# Mutating a minibinder against a Pseudomonadota cupin

The target was a cupin from Pseudomonadota, possibly one domain of a larger protein.

Target sequence: MRPFMLTTSLLLATTGTLMAQDPKAGHAMRADQLQWGAAPSVLPKGAQLAVLSGDPSKTGPFTIRLKAPADYKIPAHSHPTAERVTVISGEFNFGMGDKLDQAKAEKLASGGFVDLPANMNHFAFMGPETVVQIDSEGPFVIKYANPADDPSKSQ

Starting 63-residue minibinder: MKSPYASVRISKKTYEKAARLAKGKGTEEDLKEVKKEAKRNAKKKKKGIPSEPDEAYVFVKIR

The site consisted mostly of target loops: Trp36 to Leu43, Asp55 to Thr59, Pro80 and Thr81, and Gly138 to Lys143, with the strand residues Gln48, Leu49, Val51 and Glu137 nearby. The binder met it with its N-terminal loop, both strands and first helix.

All structures and binding effects described here were computed, and none was measured in a laboratory. Each variant was compared with the parent sequence, meaning the leading design at that point.

## A22K

A22K gave a poorer predicted binder. Ala22, in the binder's first helix, had grazed target Thr81 and Glu137 through Pro139. Lysine rested against Thr81 alone and formed no salt bridge with Glu137, so its charge may have gone uncompensated. The mutation was dropped.

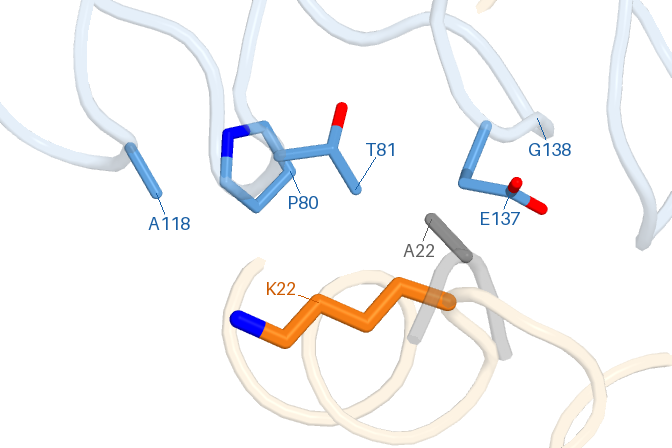
A22K near target Thr81, Glu137 and Gly138, with the old binder overlaid on the new pose (old side chain gray, new one orange, target residues blue). Throughout, dashed lines are the polar contacts of just the one model drawn; only those that persist from model to model count as bonds in the text.

## S7Y

With S7Y, the design was a poorer predicted binder, and the parent stayed. Ser7, on the binder's first strand, had hydrogen-bonded to target Ser41 and the Val42 backbone. The tyrosine variant could not be placed reliably, perhaps because a long, rigid ring did not fit beside that loop.

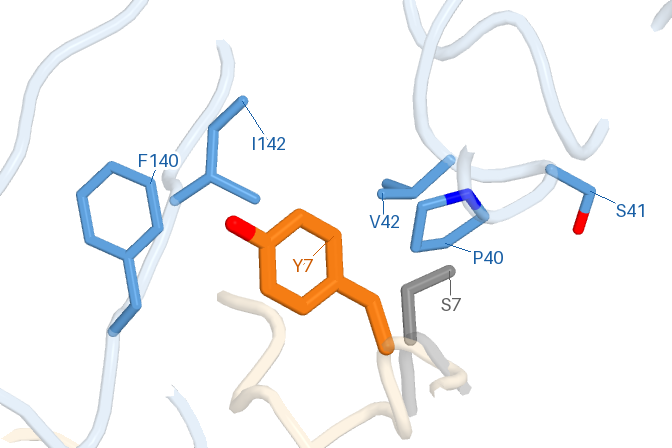
S7Y beside target Pro40, Ser41, Val42 and Ile142.

## A18G

A18G made a much poorer predicted binder and was discarded. Binder Ala18, in the first helix, had only brushed target Pro139 and Val141, yet the pose became uncertain without its methyl group. Glycine may have loosened the helix as well as leaving a gap.

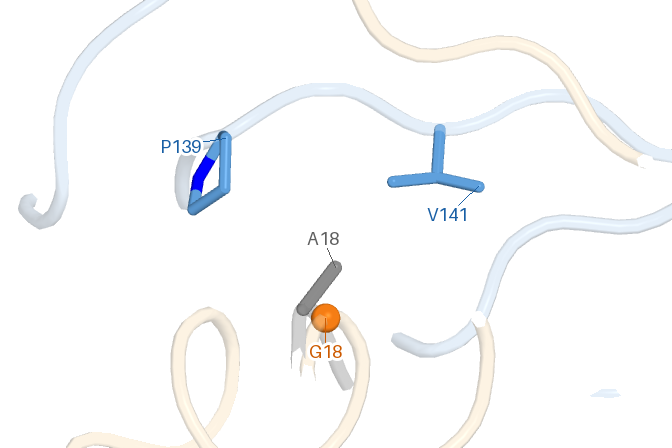
A18G opposite target Pro139 and Val141.

## I10K

The I10K variant was a much poorer predicted binder, with no dependable placement, and was set aside. Ile10, on the binder's first strand, had made marginal contact with target Val141. A charge probably suited this nonpolar spot badly, and may also have disturbed the binder's own fold.

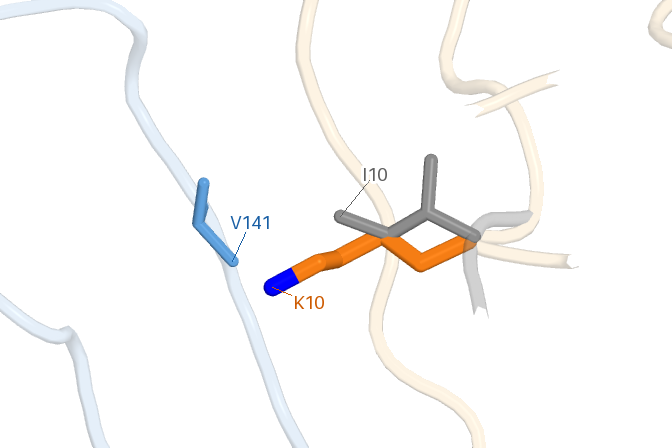
I10K near target Val141.

## A18P/K61E

Together, A18P/K61E produced a much poorer predicted binder whose pose was unresolved, and neither was kept. Proline at binder position 18 could have distorted the helix facing target Pro139 and Val141. On the second strand, glutamate replaced the Lys61 that had formed a salt bridge with target Asp55, inviting repulsion. Either could have been responsible.

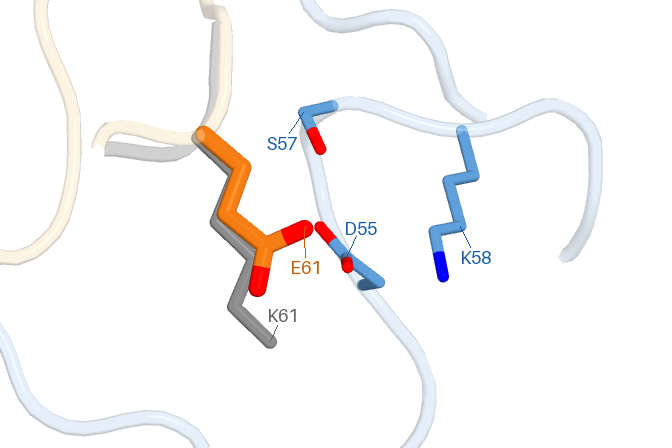
K61E near target Asp55, Ser57 and Lys58.

## F59Y

F59Y yielded a better predicted binder and entered the parent sequence. Like phenylalanine, tyrosine on the binder's second strand lay against target Pro40, Pro56, Phe140 and Ile142 and shared a backbone hydrogen bond with Phe140. The hydroxyl found no evident partner, and binder Tyr15 lost its hydrogen bond to target Asn119, so the contacts did not explain the gain.

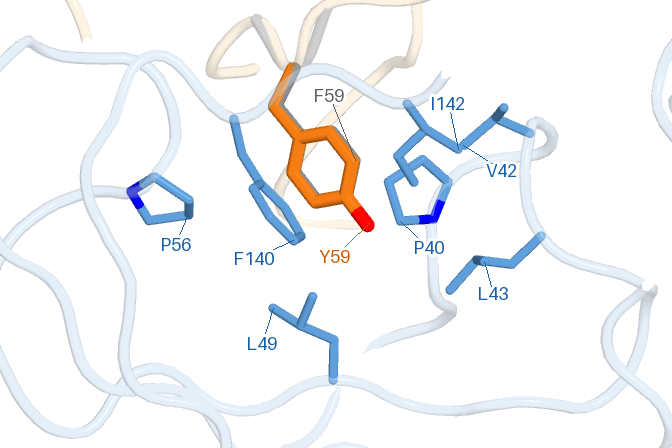
F59Y among target Pro40, Pro56, Phe140 and Ile142.

## K23Q/K45Q

The K23Q/K45Q variant was a much better predicted binder, and both mutations were carried forward. In the binder's first helix, Lys23 had leaned on target Pro80, whereas glutamine hydrogen-bonded to that residue's backbone. In the second helix, Gln45 gave up the lysine's hydrogen bond to target Ser41 and had no lasting partner. Binder Glu55 also gained a salt bridge with target Lys143. The new bonds or the reduced positive charge may have helped, but neither mutation was tested alone.

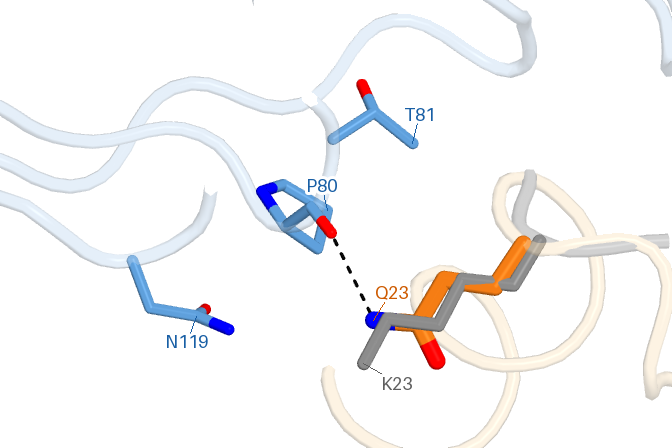
K23Q beside target Pro80, Thr81 and Asn119.

## M1F/L21F

A much poorer predicted binder came from M1F/L21F, which was not retained. At the binder's N-terminus, phenylalanine kept methionine's contacts with target Gly37, Ala38 and Gln48 but lost Trp36. In the first helix, Phe21 kept target Thr59 but lost Pro139. Binder Ser51 gained a hydrogen bond to target Lys153, while the Gln23 bond to target Pro80 disappeared. The rings may have fitted less closely than the flexible chains they replaced.

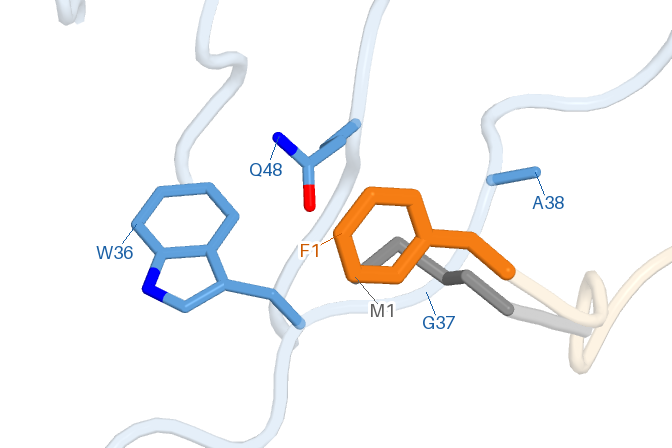
M1F near target Trp36, Gly37, Ala38 and Gln48.

## Y15I/Q23W

Y15I/Q23W was a much poorer predicted binder and left the parent unchanged. In the binder's first helix, Tyr15 had spanned target Pro80, Val141 and Lys143, and Gln23 had bonded to the Pro80 backbone. The variant had no trustworthy pose. Tryptophan may have crowded the Pro80 loop, though its effect could not be separated from the isoleucine's.

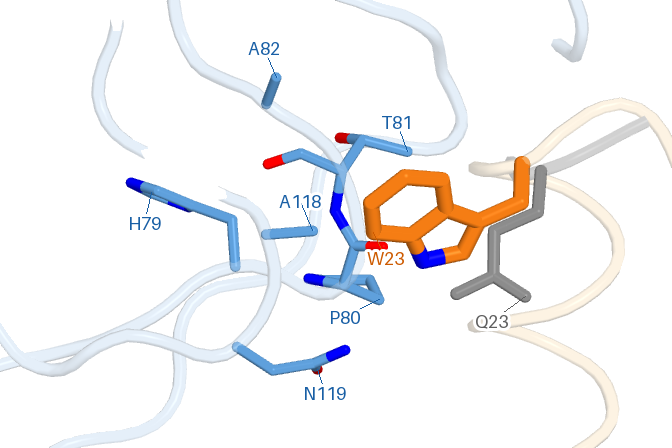
Q23W near target Pro80, Thr81 and Ala82, with the variant overlaid on the earlier design's pose.

## A18G

On the parent carrying F59Y and K23Q/K45Q, A18G again gave a much poorer predicted binder and was dropped. Binder Gly18 still skimmed target Pro139 but no longer reached Val141. The salt bridges from binder Asp54 and Glu55 to target Lys153 and Lys143 also vanished, suggesting that the methyl group helped seat the whole binder.

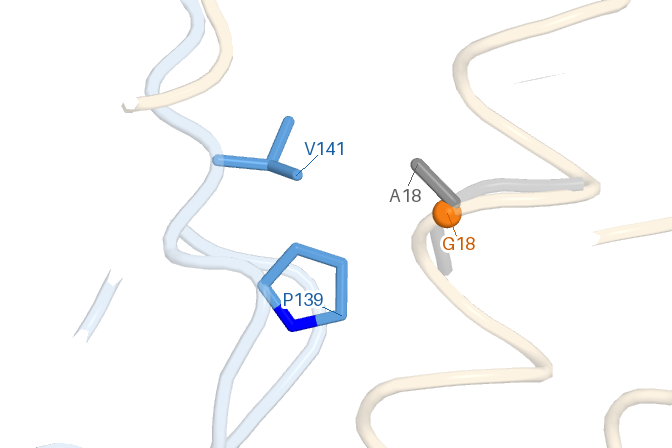
A18G facing target Pro139 and Val141.

## K2Q/A18R

K2Q/A18R resulted in a much poorer predicted binder and was not adopted. Binder Gln2 preserved the backbone hydrogen bond with target Ala38. Arg18 reached target Pro80 and hydrogen-bonded to the backbone of Glu137, Gly138 and Pro139, while binder Ile10 and Tyr15 also gained contacts. However, binder Leu21 left target Pro139, and Gln23 lost its bond to Pro80. Arginine may have shifted the helix at a cost its new bonds could not repay, although K2Q could also have contributed.

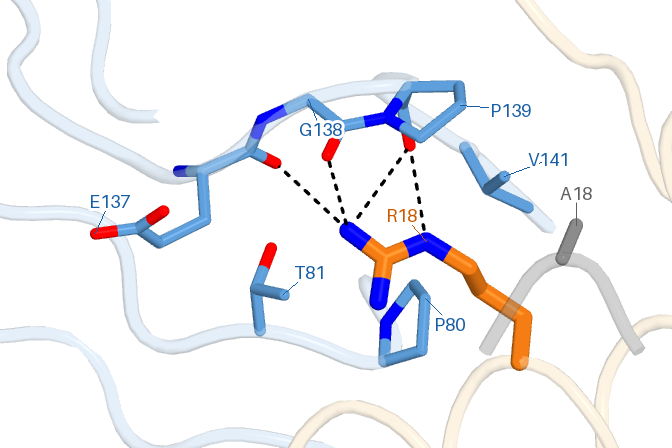
A18R among target Pro80, Glu137, Gly138 and Pro139.

## S7L/Y15T

With S7L/Y15T the design became a better predicted binder, and this variant took over as the parent sequence. Binder Leu7 traded serine's hydrogen bond to the target Val42 backbone for nonpolar contact with Pro40, Val42, Leu43 and Ile142. Thr15 kept only a light touch on target Val141, giving up Pro80 and Lys143. Binder Ala22, Val58 and Tyr59 settled against target Glu137, Pro139 and Ser57, respectively, while the salt bridges from binder Asp54 and Glu55 were lost. Leucine plausibly filled a hydrophobic patch that tyrosine had not suited, but the smaller residue at position 15 may also have let the helix resettle.

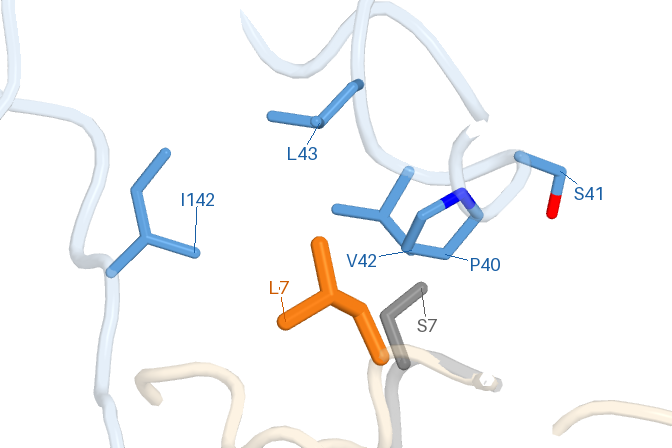
S7L among target Pro40, Val42, Leu43 and Ile142.

## L31A/S51M

The pair L31A/S51M made a much poorer predicted binder, with uncertain placement, and was discarded. Leu31, in the binder's second helix, and Ser51, in a loop, had only skirted target Thr59 and Asp150, respectively. Such faint contacts did not account for the loss, which may have arisen within the binder's fold.

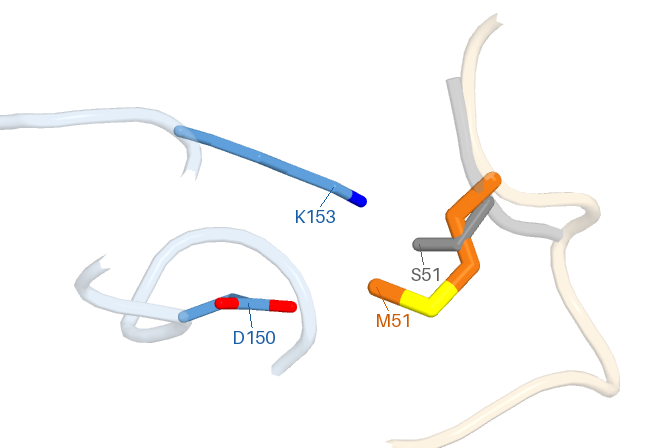
S51M near target Asp150 and Lys153, with the variant overlaid on the earlier design's pose.

## Q23Y

Q23Y was a much poorer predicted binder and was not kept. Binder Gln23 made only slight contact with target Pro80 in this parent, yet tyrosine left the pose undetermined. Together with the earlier tryptophan variant, this suggested that aromatic bulk was unwelcome here.

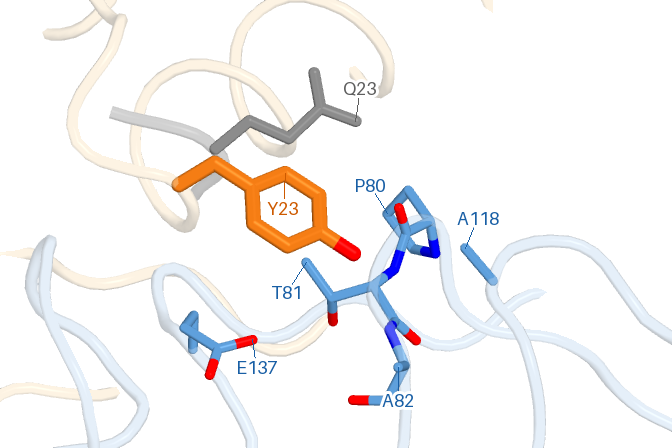
Q23Y near target Pro80, Thr81 and Glu137, with the variant overlaid on the earlier design's pose.

## L21V/A56W

L21V/A56W led to a much poorer predicted binder that could not be positioned with confidence, so the parent stood. Binder Leu21 had covered target Pro139, and Ala56, on the second strand, had sat against target Lys143. Valine is shorter and less suited to helices, while tryptophan may have obstructed the neighboring backbone pairing. Their shares remained unknown.

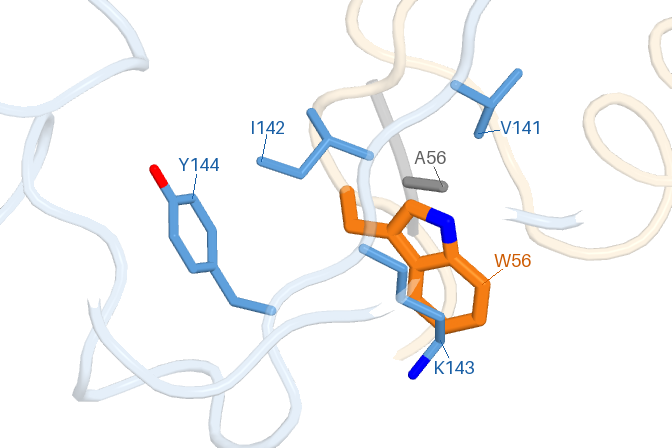
A56W beside target Val141, Ile142 and Lys143, with the variant overlaid on the earlier design's pose.

## S51D/Y59W

Combining S51D/Y59W gave a poorer predicted binder, and neither mutation was retained. Binder Asp51 exchanged serine's faint contact with target Asp150 for a salt bridge to Lys153. Trp59 kept the backbone bond with target Phe140 and reached Leu49, but lost Ser57. The larger ring may have fitted less well, or Asp51 may have been too near the like charge of Asp150.

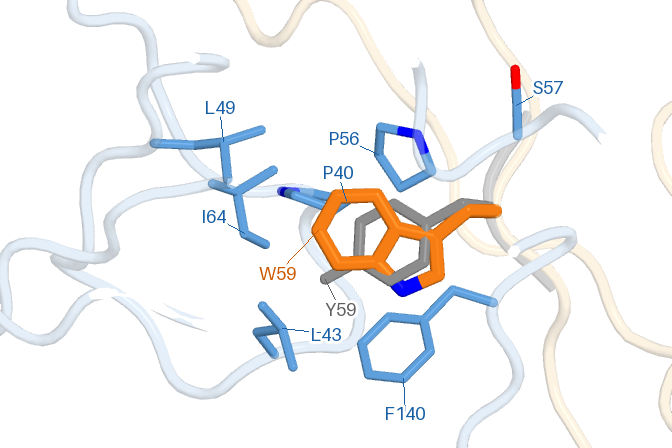
Y59W among target Pro40, Leu49, Pro56 and Phe140.

## V60H

The V60H variant was a poorer predicted binder and was set aside. Valine and histidine on the binder's second strand both just grazed target Ser57, so the contacts offered no explanation. Valine's stronger preference for strands may have mattered.

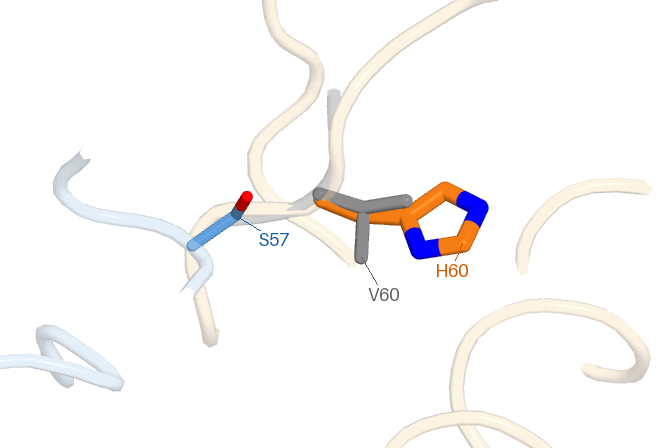
V60H near target Ser57.

## P4E/S51L

P4E/S51L produced a much poorer predicted binder, lacking a reliable pose, and was dropped. Binder Pro4 had rested on target Gly37 and probably stiffened the N-terminal loop. Glutamate would have relaxed that loop and brought a negative charge toward target Asp55. Leucine replaced polar binder Ser51 beside target Asp150, and could equally have been the cause.

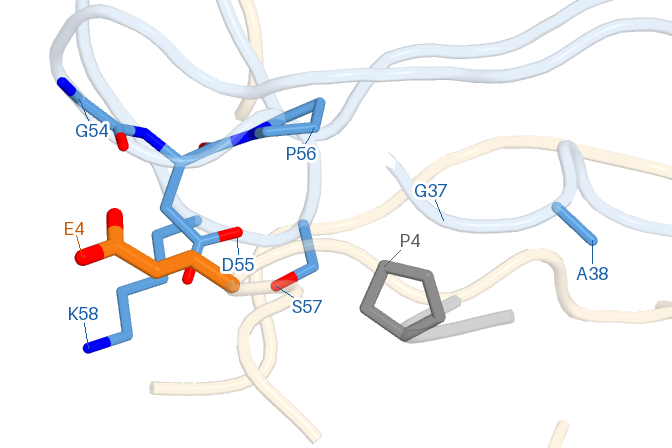
P4E near target Gly37, Ala38 and Asp55, with the variant overlaid on the earlier design's pose.

## What the predictions favored

The best design overall carried S7L/Y15T/K23Q/K45Q/F59Y. It was a much better predicted binder than the starting design, with a confidently modelled interface.

Final sequence: MKSPYALVRISKKTTEKAARLAQGKGTEEDLKEVKKEAKRNAKKQKKGIPSEPDEAYVYVKIR

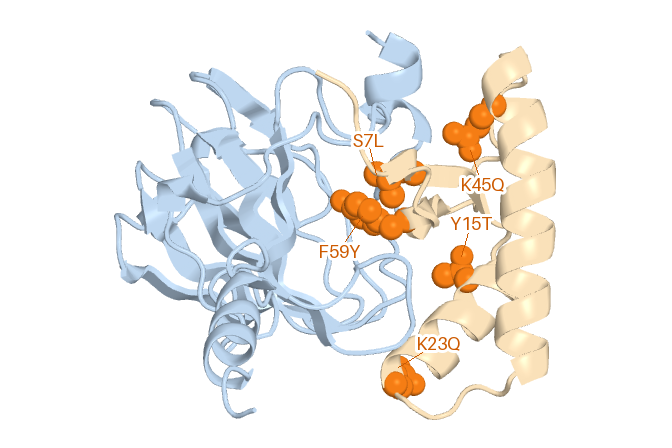
The whole final complex, with the target pale blue, the binder pale orange and side chains that differ from the start as orange spheres.

The predictions favored backbone pairing flanked by nonpolar side chains. Binder Tyr57 and Tyr59 paired with the backbone of target Ile142 and Phe140, with Val58 against Pro139 and Val141. Tyrosine was preferred over phenylalanine at position 59, and the favored design placed leucine at position 7 against target Pro40, Val42, Leu43 and Ile142. The binder's N-terminal loop followed target Gly37 and Ala38, while its Tyr5 and Lys61 supplied a hydrogen bond and a salt bridge to target Asp55.

Along the binder's first helix, the predictions favored modest side chains: alanine at 18 and 22, leucine at 21 against target Pro139, and glutamine at 23 near Pro80, with threonine acceptable at 15. They disfavored glycine at 18, lysine at 10 or 22, and tyrosine at 7 or 23. Proline or arginine at 18, tryptophan at 23, 56 or 59, and hydrophobic residues at 51 appeared only in poorer double mutants, making them less certain things to avoid. Added hydrogen bonds or salt bridges did not by themselves ensure better predicted binding, and close nonpolar fit appeared to matter more.